Side-chain changes in an antibody Fv designed against a bacterial nucleotidyl transferase domain

Target, a polymerase nucleotidyl transferase domain-containing protein from Pseudomonadota: MKPSLLLQSRKKEILAVFGKYPLICNPRVFGSVSRGDDTENSDIDLLVDAKTGTTLLDLGGLQEELQKLLGIKVDLLTPDDISAHFRDKVLTEAVAL

Starting Fv: VH: QVQLVQSGGGVVQPGRSLKLSCLASGYTGDNLILNWVKQRPGRGLEWIGRIDMDDGDTHYNQDFKDRFTISRDKSKNTLYLQMNSLRPEDTAVYYCARESYTPIADWGQGTLVTVSS VL: DIQMTQSPSTLSASVGDRVTITCKASENVRHLLSWYQQKPGKAPKLLIYGFYRLQTGVPSRFSGSGSGTDFTLTISSLQPDDFATYYCGQTYSDPVTFGQGTKVEVK

Antibody residues are labelled heavy or light and numbered sequentially along each chain; all other residues belong to the target. Every structure and binding effect described here is computed rather than measured.

The site centres on the target stretch from Asp80 to Val90. At its acidic end, light His31 hydrogen-bonds to Asp80 and Asp81, and light Arg53 forms a salt bridge with Asp81. Heavy Tyr101 and light Thr91 make main-chain hydrogen bonds with Ser83 and Ala84, respectively, while the heavy chain covers the rings of His85 and Phe86. At the edges, light Phe51 and Tyr52 rest on Leu56, and heavy Asp30 pairs with Arg35. Each mutant is compared with the baseline, the best design up to that point, which is initially the starting Fv.

Light His31→Arg leaves predicted affinity about the same. The histidine in CDR-L1 lies against Asp80 and Asp81, bonding to the first through the main chain and also hydrogen-bonding to the second. Arginine replaces these contacts with a salt bridge to Asp81, so charge pairing appears to compensate for the lost fit without exceeding it. Histidine stays.

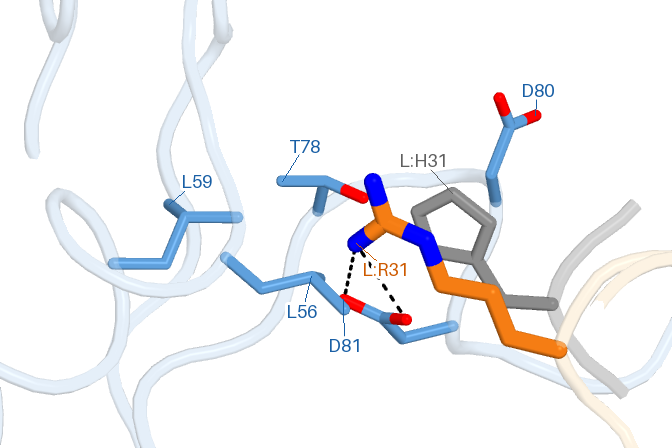
Light His31→Arg near Asp80 and Asp81, with the old side chain in gray, the new one in orange and target residues in blue. The close-ups each come from a single predicted structure, whose polar contacts are dashed; the text goes by what most predictions agree on, which may be fewer bonds.

Heavy Arg50→Tyr + light Asp94→Ala also makes no appreciable difference to predicted affinity. Tyrosine in CDR-H2 sits against His85, as arginine does, and heavy Glu99 gains packing and a hydrogen bond with that histidine. In CDR-L3, the aspartate grazes Ala84 and the alanine grazes His85. The two changes could be individually neutral or could cancel, and the pair is not adopted.

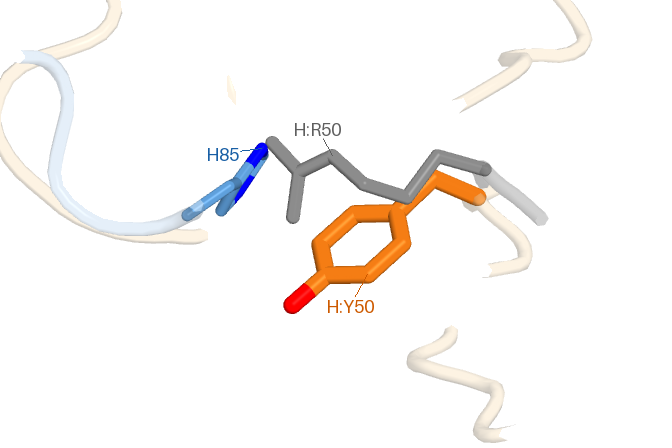
Heavy Arg50→Tyr beside His85.

With light Tyr92→Leu, predicted affinity is lower. The CDR-L3 tyrosine lies along Arg87 and hydrogen-bonds to it through its own backbone. The mutant cannot be placed reliably on the target, so its contacts are unknown, but a branched, wholly nonpolar side chain may be a poor neighbour for the charged arginine. The baseline keeps tyrosine.

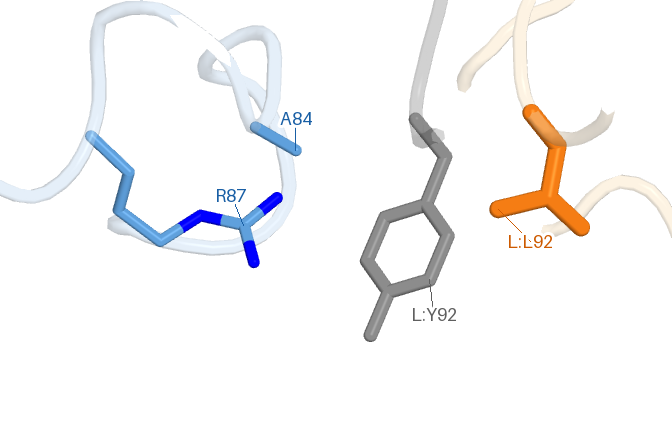
Light Tyr92→Leu near Ala84 and Arg87.

Heavy Glu99→Asp + light Arg30→Glu lowers predicted affinity and leaves the binding mode uncertain. In the baseline, the CDR-H3 glutamate hydrogen-bonds to Ser83 and touches Phe86, while the CDR-L1 arginine rests against Asp80. A glutamate next to Asp80 could be repelled, although this mutant does not separate that effect from the shortening of heavy residue 99. The pair is dropped.

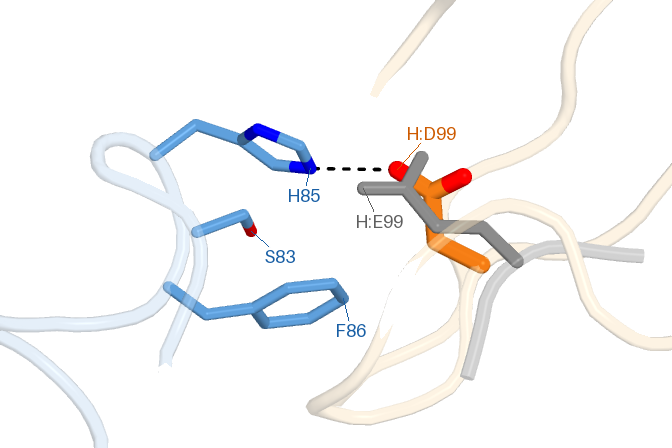
Heavy Glu99→Asp with Ser83, His85 and Phe86.

Predicted affinity is essentially unchanged by heavy Glu99→Gln. The neutral amide keeps the Phe86 contact but loses the hydrogen bond to Ser83, and nearby heavy Thr102 trades its packing on Leu77 for a hydrogen bond to the Asp81 backbone. Neither the charge nor the Ser83 bond seems indispensable here, and the baseline stands.

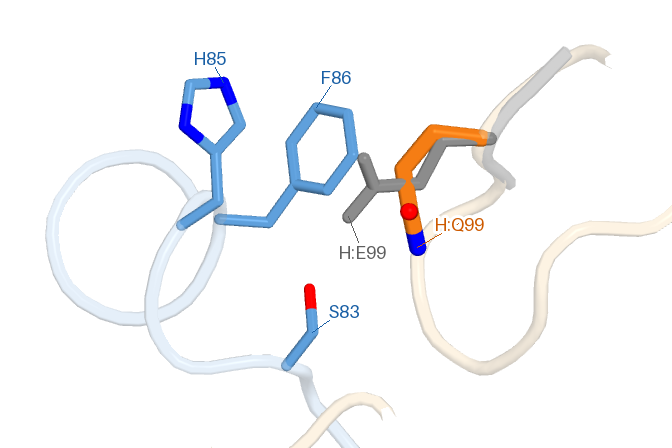
Heavy Glu99→Gln with Ser83, His85 and Phe86.

Light Leu32→Tyr + light Asp94→Trp gives much lower predicted affinity, with no dependable model of the complex. The CDR-L1 leucine fits against the target from Asp80 through Ser83, whereas the aspartate is only marginally in contact. Both replacements add bulk, and crowding at the closely surrounded leucine is a plausible cause, though the tryptophan may contribute. Neither is kept.

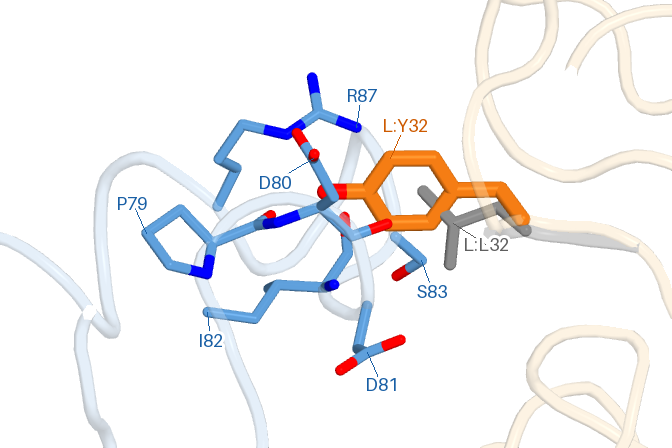
Light Leu32→Tyr, overlaid on the baseline pose, with Pro79 to Ser83 and Arg87.

For light His31→Lys, predicted affinity is lower. Like arginine, lysine forms a salt bridge with Asp81 and gives up the histidine's packing and its main-chain bond to Asp80. Heavy Glu99 gains a hydrogen bond to His85, but this does not rescue the mutant. The contacts do not explain why lysine fares worse than arginine; perhaps the flat groups of histidine and arginine suit this surface better. Histidine is retained.

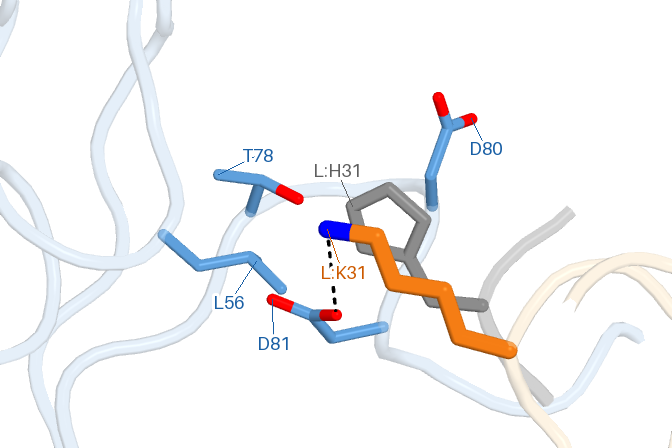
Light His31→Lys near Thr78, Asp80 and Asp81.

Heavy Tyr101→Phe + light Arg53→Ser sharply lowers predicted affinity, and no pose can be trusted. The CDR-H3 tyrosine nestles against Phe30, Phe86 and Val90. The CDR-L2 arginine ties together Gln63, the Leu76 backbone and Asp81. Phenylalanine removes only a hydroxyl, whereas serine lacks both the reach and the charge for that polar network, making it the likelier, though unproven, culprit. Both changes are discarded.

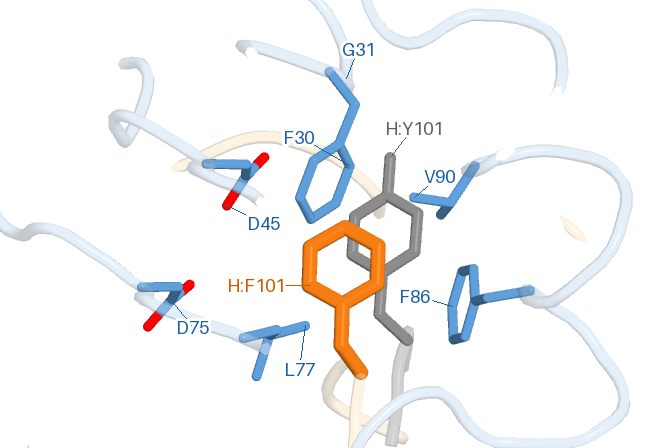
Heavy Tyr101→Phe among Phe30, Asp45, Phe86 and Val90.

Light Tyr92→Asp has little effect on predicted affinity. Aspartate only brushes Ala84 and Arg87, losing the tyrosine's packing and backbone hydrogen bond. Elsewhere, light Arg30 gains a salt bridge with Asp80, and heavy Glu99 packs against and bonds to His85, which may offset the loss. Taken with the leucine mutant, this suggests that polarity matters more here than an aromatic ring. The baseline is unchanged.

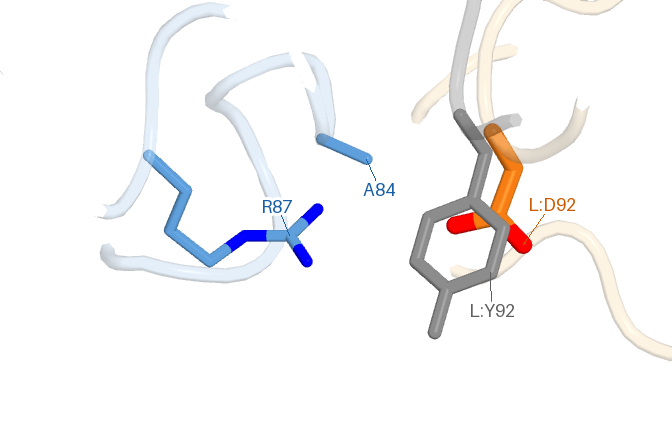
Light Tyr92→Asp near Ala84 and Arg87.

Predicted affinity is lower with light Tyr49→Arg + light Tyr52→Gly. The framework tyrosine at 49 scarcely reaches Asp75, while the CDR-L2 tyrosine at 52 covers Leu56. Glycine removes that hydrophobic cover and may loosen the loop, and any attraction between the new arginine and Asp75 cannot be assessed because the pose is unresolved. Both tyrosines stay.

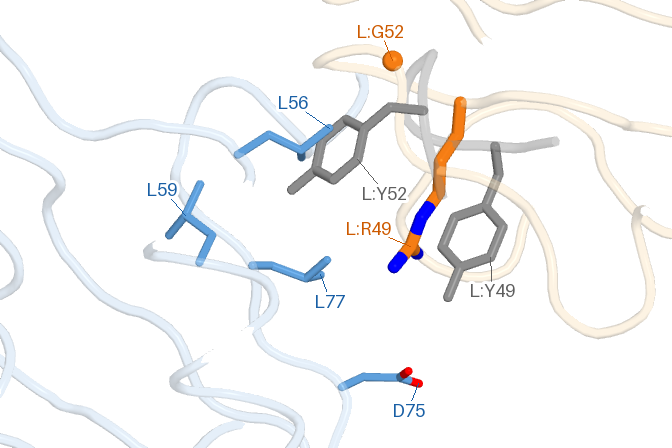
Light Tyr49→Arg + light Tyr52→Gly with Leu56, Leu59, Asp75 and Leu77.

Heavy Thr102→Val + light Arg53→Tyr makes predicted affinity far lower and yields no reliable complex. Valine is close in shape to the CDR-H3 threonine, which contacts Leu77, but tyrosine cannot reproduce the arginine's salt bridge with Asp81. Losing light Arg53 again accompanies a large drop, which points to its importance, although a second change is present each time. The pair is rejected.

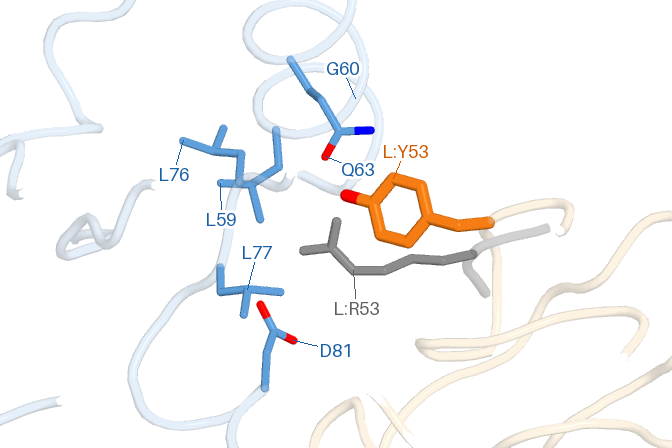
Light Arg53→Tyr with Gln63, Leu76 and Asp81.

Heavy Tyr101→Leu + light Asp94→Glu results in lower predicted affinity, again without a credible pose. Leucine is hydrophobic but offers less surface than the tyrosine ring to Phe30, Phe86 and Val90. This seems a likelier cause than lengthening an aspartate that hardly meets Ala84, but the two are not tested apart. Neither is carried forward.

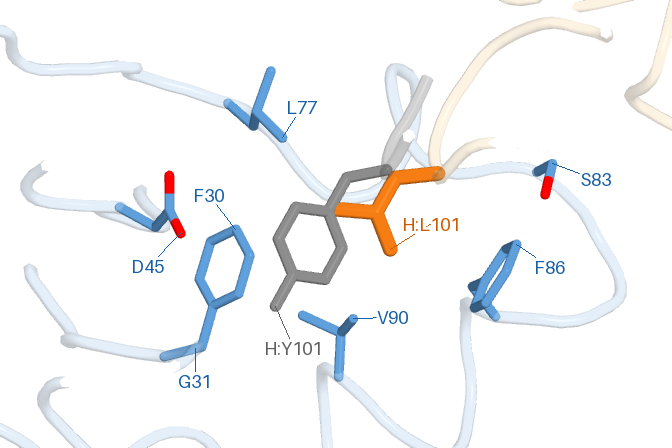
Heavy Tyr101→Leu among Phe30, Ser83, Phe86 and Val90.

Predicted affinity is much lower for heavy Asp52→Phe + heavy Thr102→Trp. The CDR-H2 aspartate lies just within reach of Lys89, and the threonine sits against Leu77. Large rings at these positions remove a potential charge partner and may overfill the space beside Leu77. With no settled pose, the effects cannot be distinguished, and the baseline holds.

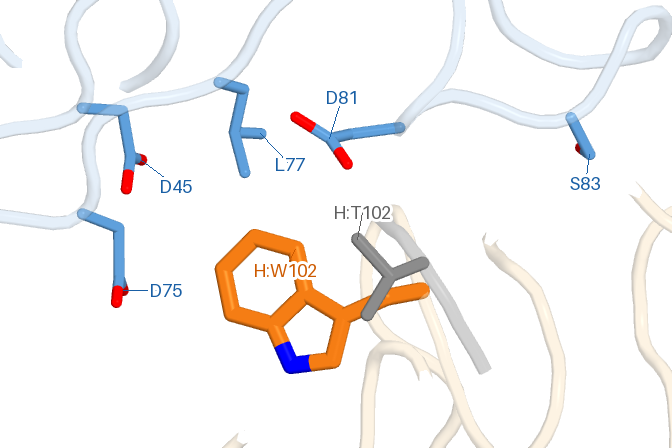
Heavy Thr102→Trp near Asp75, Leu77 and Asp81.

Light Leu32→Lys + light Tyr52→Thr likewise gives far lower predicted affinity and an undefined binding mode. Lysine might seem suited to Asp80 and Asp81, but the leucine also packs against Ile82 and Ser83, where a charge could be costly to bury. Threonine meanwhile offers Leu56 less cover than tyrosine. Either change could be responsible, and both are set aside.

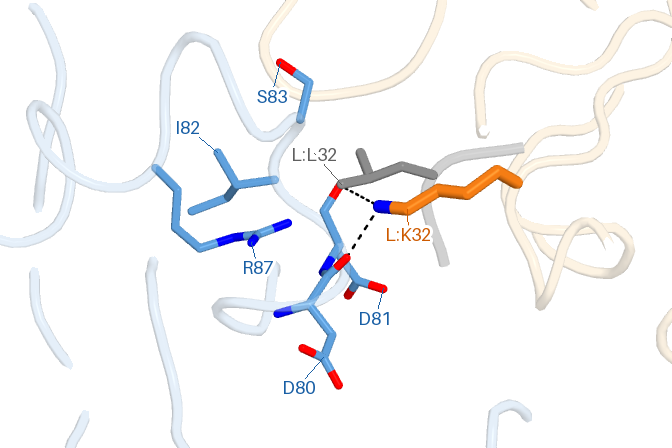
Light Leu32→Lys beside Asp80 to Ser83.

With heavy Arg50→Tyr alone, predicted affinity is higher. Tyrosine takes over the packing on His85, and heavy Glu99 adds contact and a hydrogen bond with the same residue. That bond also appears in mutants that do not improve, so the gain more plausibly comes from a neutral aromatic ring beside the imidazole. The earlier pairing with light Asp94→Ala shows no gain, suggesting that the alanine cancels the benefit. This mutant becomes the baseline.

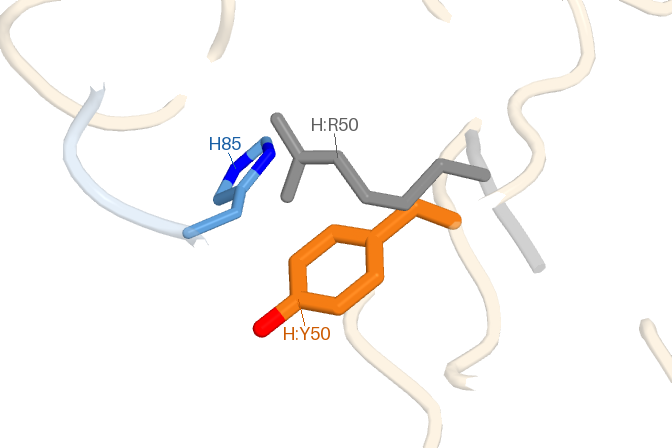
Heavy Arg50→Tyr beside His85.

On this new baseline, heavy Glu99→Asp + light Tyr92→Asn raises predicted affinity. Aspartate loses the Ser83 hydrogen bond but keeps the bond to His85 and the packing on His85 and Phe86. Asparagine preserves the backbone bond to Arg87 and replaces the tyrosine's packing with a side-chain hydrogen bond, consistent with a polar preference there. Heavy Thr102 also gains contact with Asp81, while light Arg30 comes near the like-charged Arg87. Neither change can be credited alone, but heavy Asp99 is evidently acceptable in this setting, despite its earlier result alongside light Glu30. Both are kept.

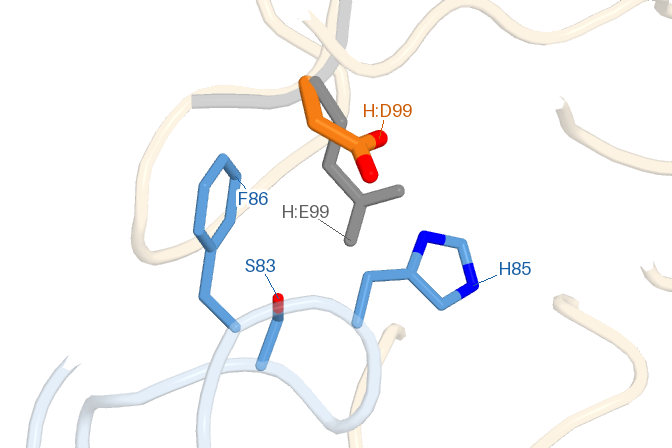
Heavy Glu99→Asp with Ser83, His85 and Phe86.

The best design overall is heavy Arg50→Tyr + heavy Glu99→Asp + light Tyr92→Asn. Its predicted affinity is much higher than that of the starting Fv, and its interface is modelled with moderate confidence.

Final Fv: VH: QVQLVQSGGGVVQPGRSLKLSCLASGYTGDNLILNWVKQRPGRGLEWIGYIDMDDGDTHYNQDFKDRFTISRDKSKNTLYLQMNSLRPEDTAVYYCARDSYTPIADWGQGTLVTVSS VL: DIQMTQSPSTLSASVGDRVTITCKASENVRHLLSWYQQKPGKAPKLLIYGFYRLQTGVPSRFSGSGSGTDFTLTISSLQPDDFATYYCGQTNSDPVTFGQGTKVEVK

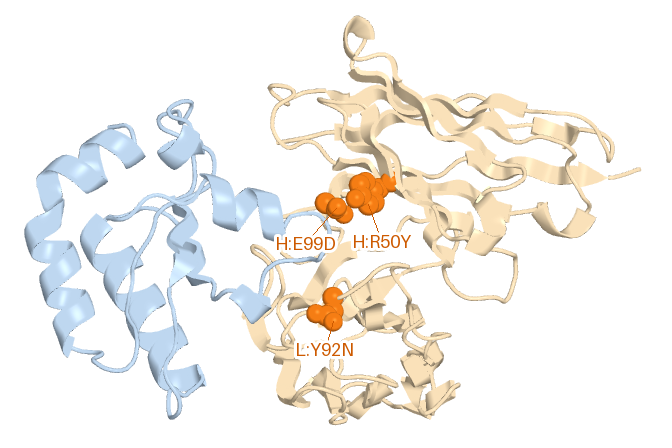
The final complex, with the target in pale blue, the Fv in pale orange and side chains that differ from the start as orange spheres.

Against this target, the predictions favor surrounding His85 and Phe86 with aromatic packing and polar partners. Heavy Tyr50 against His85 is the only gain isolated to a single change, and in the final model heavy Asp99 and light Asp94 both hydrogen-bond to that histidine. Arg87 appears to suit a polar neighbour such as light Asn92. The acidic end is served by light His31, for which arginine is an even exchange, and by the long, positively charged light Arg53.

Evidence from paired changes also favors keeping tyrosine at heavy 101 against Phe30, Phe86 and Val90, a compact nonpolar residue at light 32, a small one at heavy 102, and an aromatic cover for Leu56 at light 52. The predictions disfavor lysine at light 31 and leucine at light 92. Less certainly, they argue against bulk or charge at light 32, a large ring at heavy 102, an acid at light 30 beside Asp80, and any loss of light Arg53.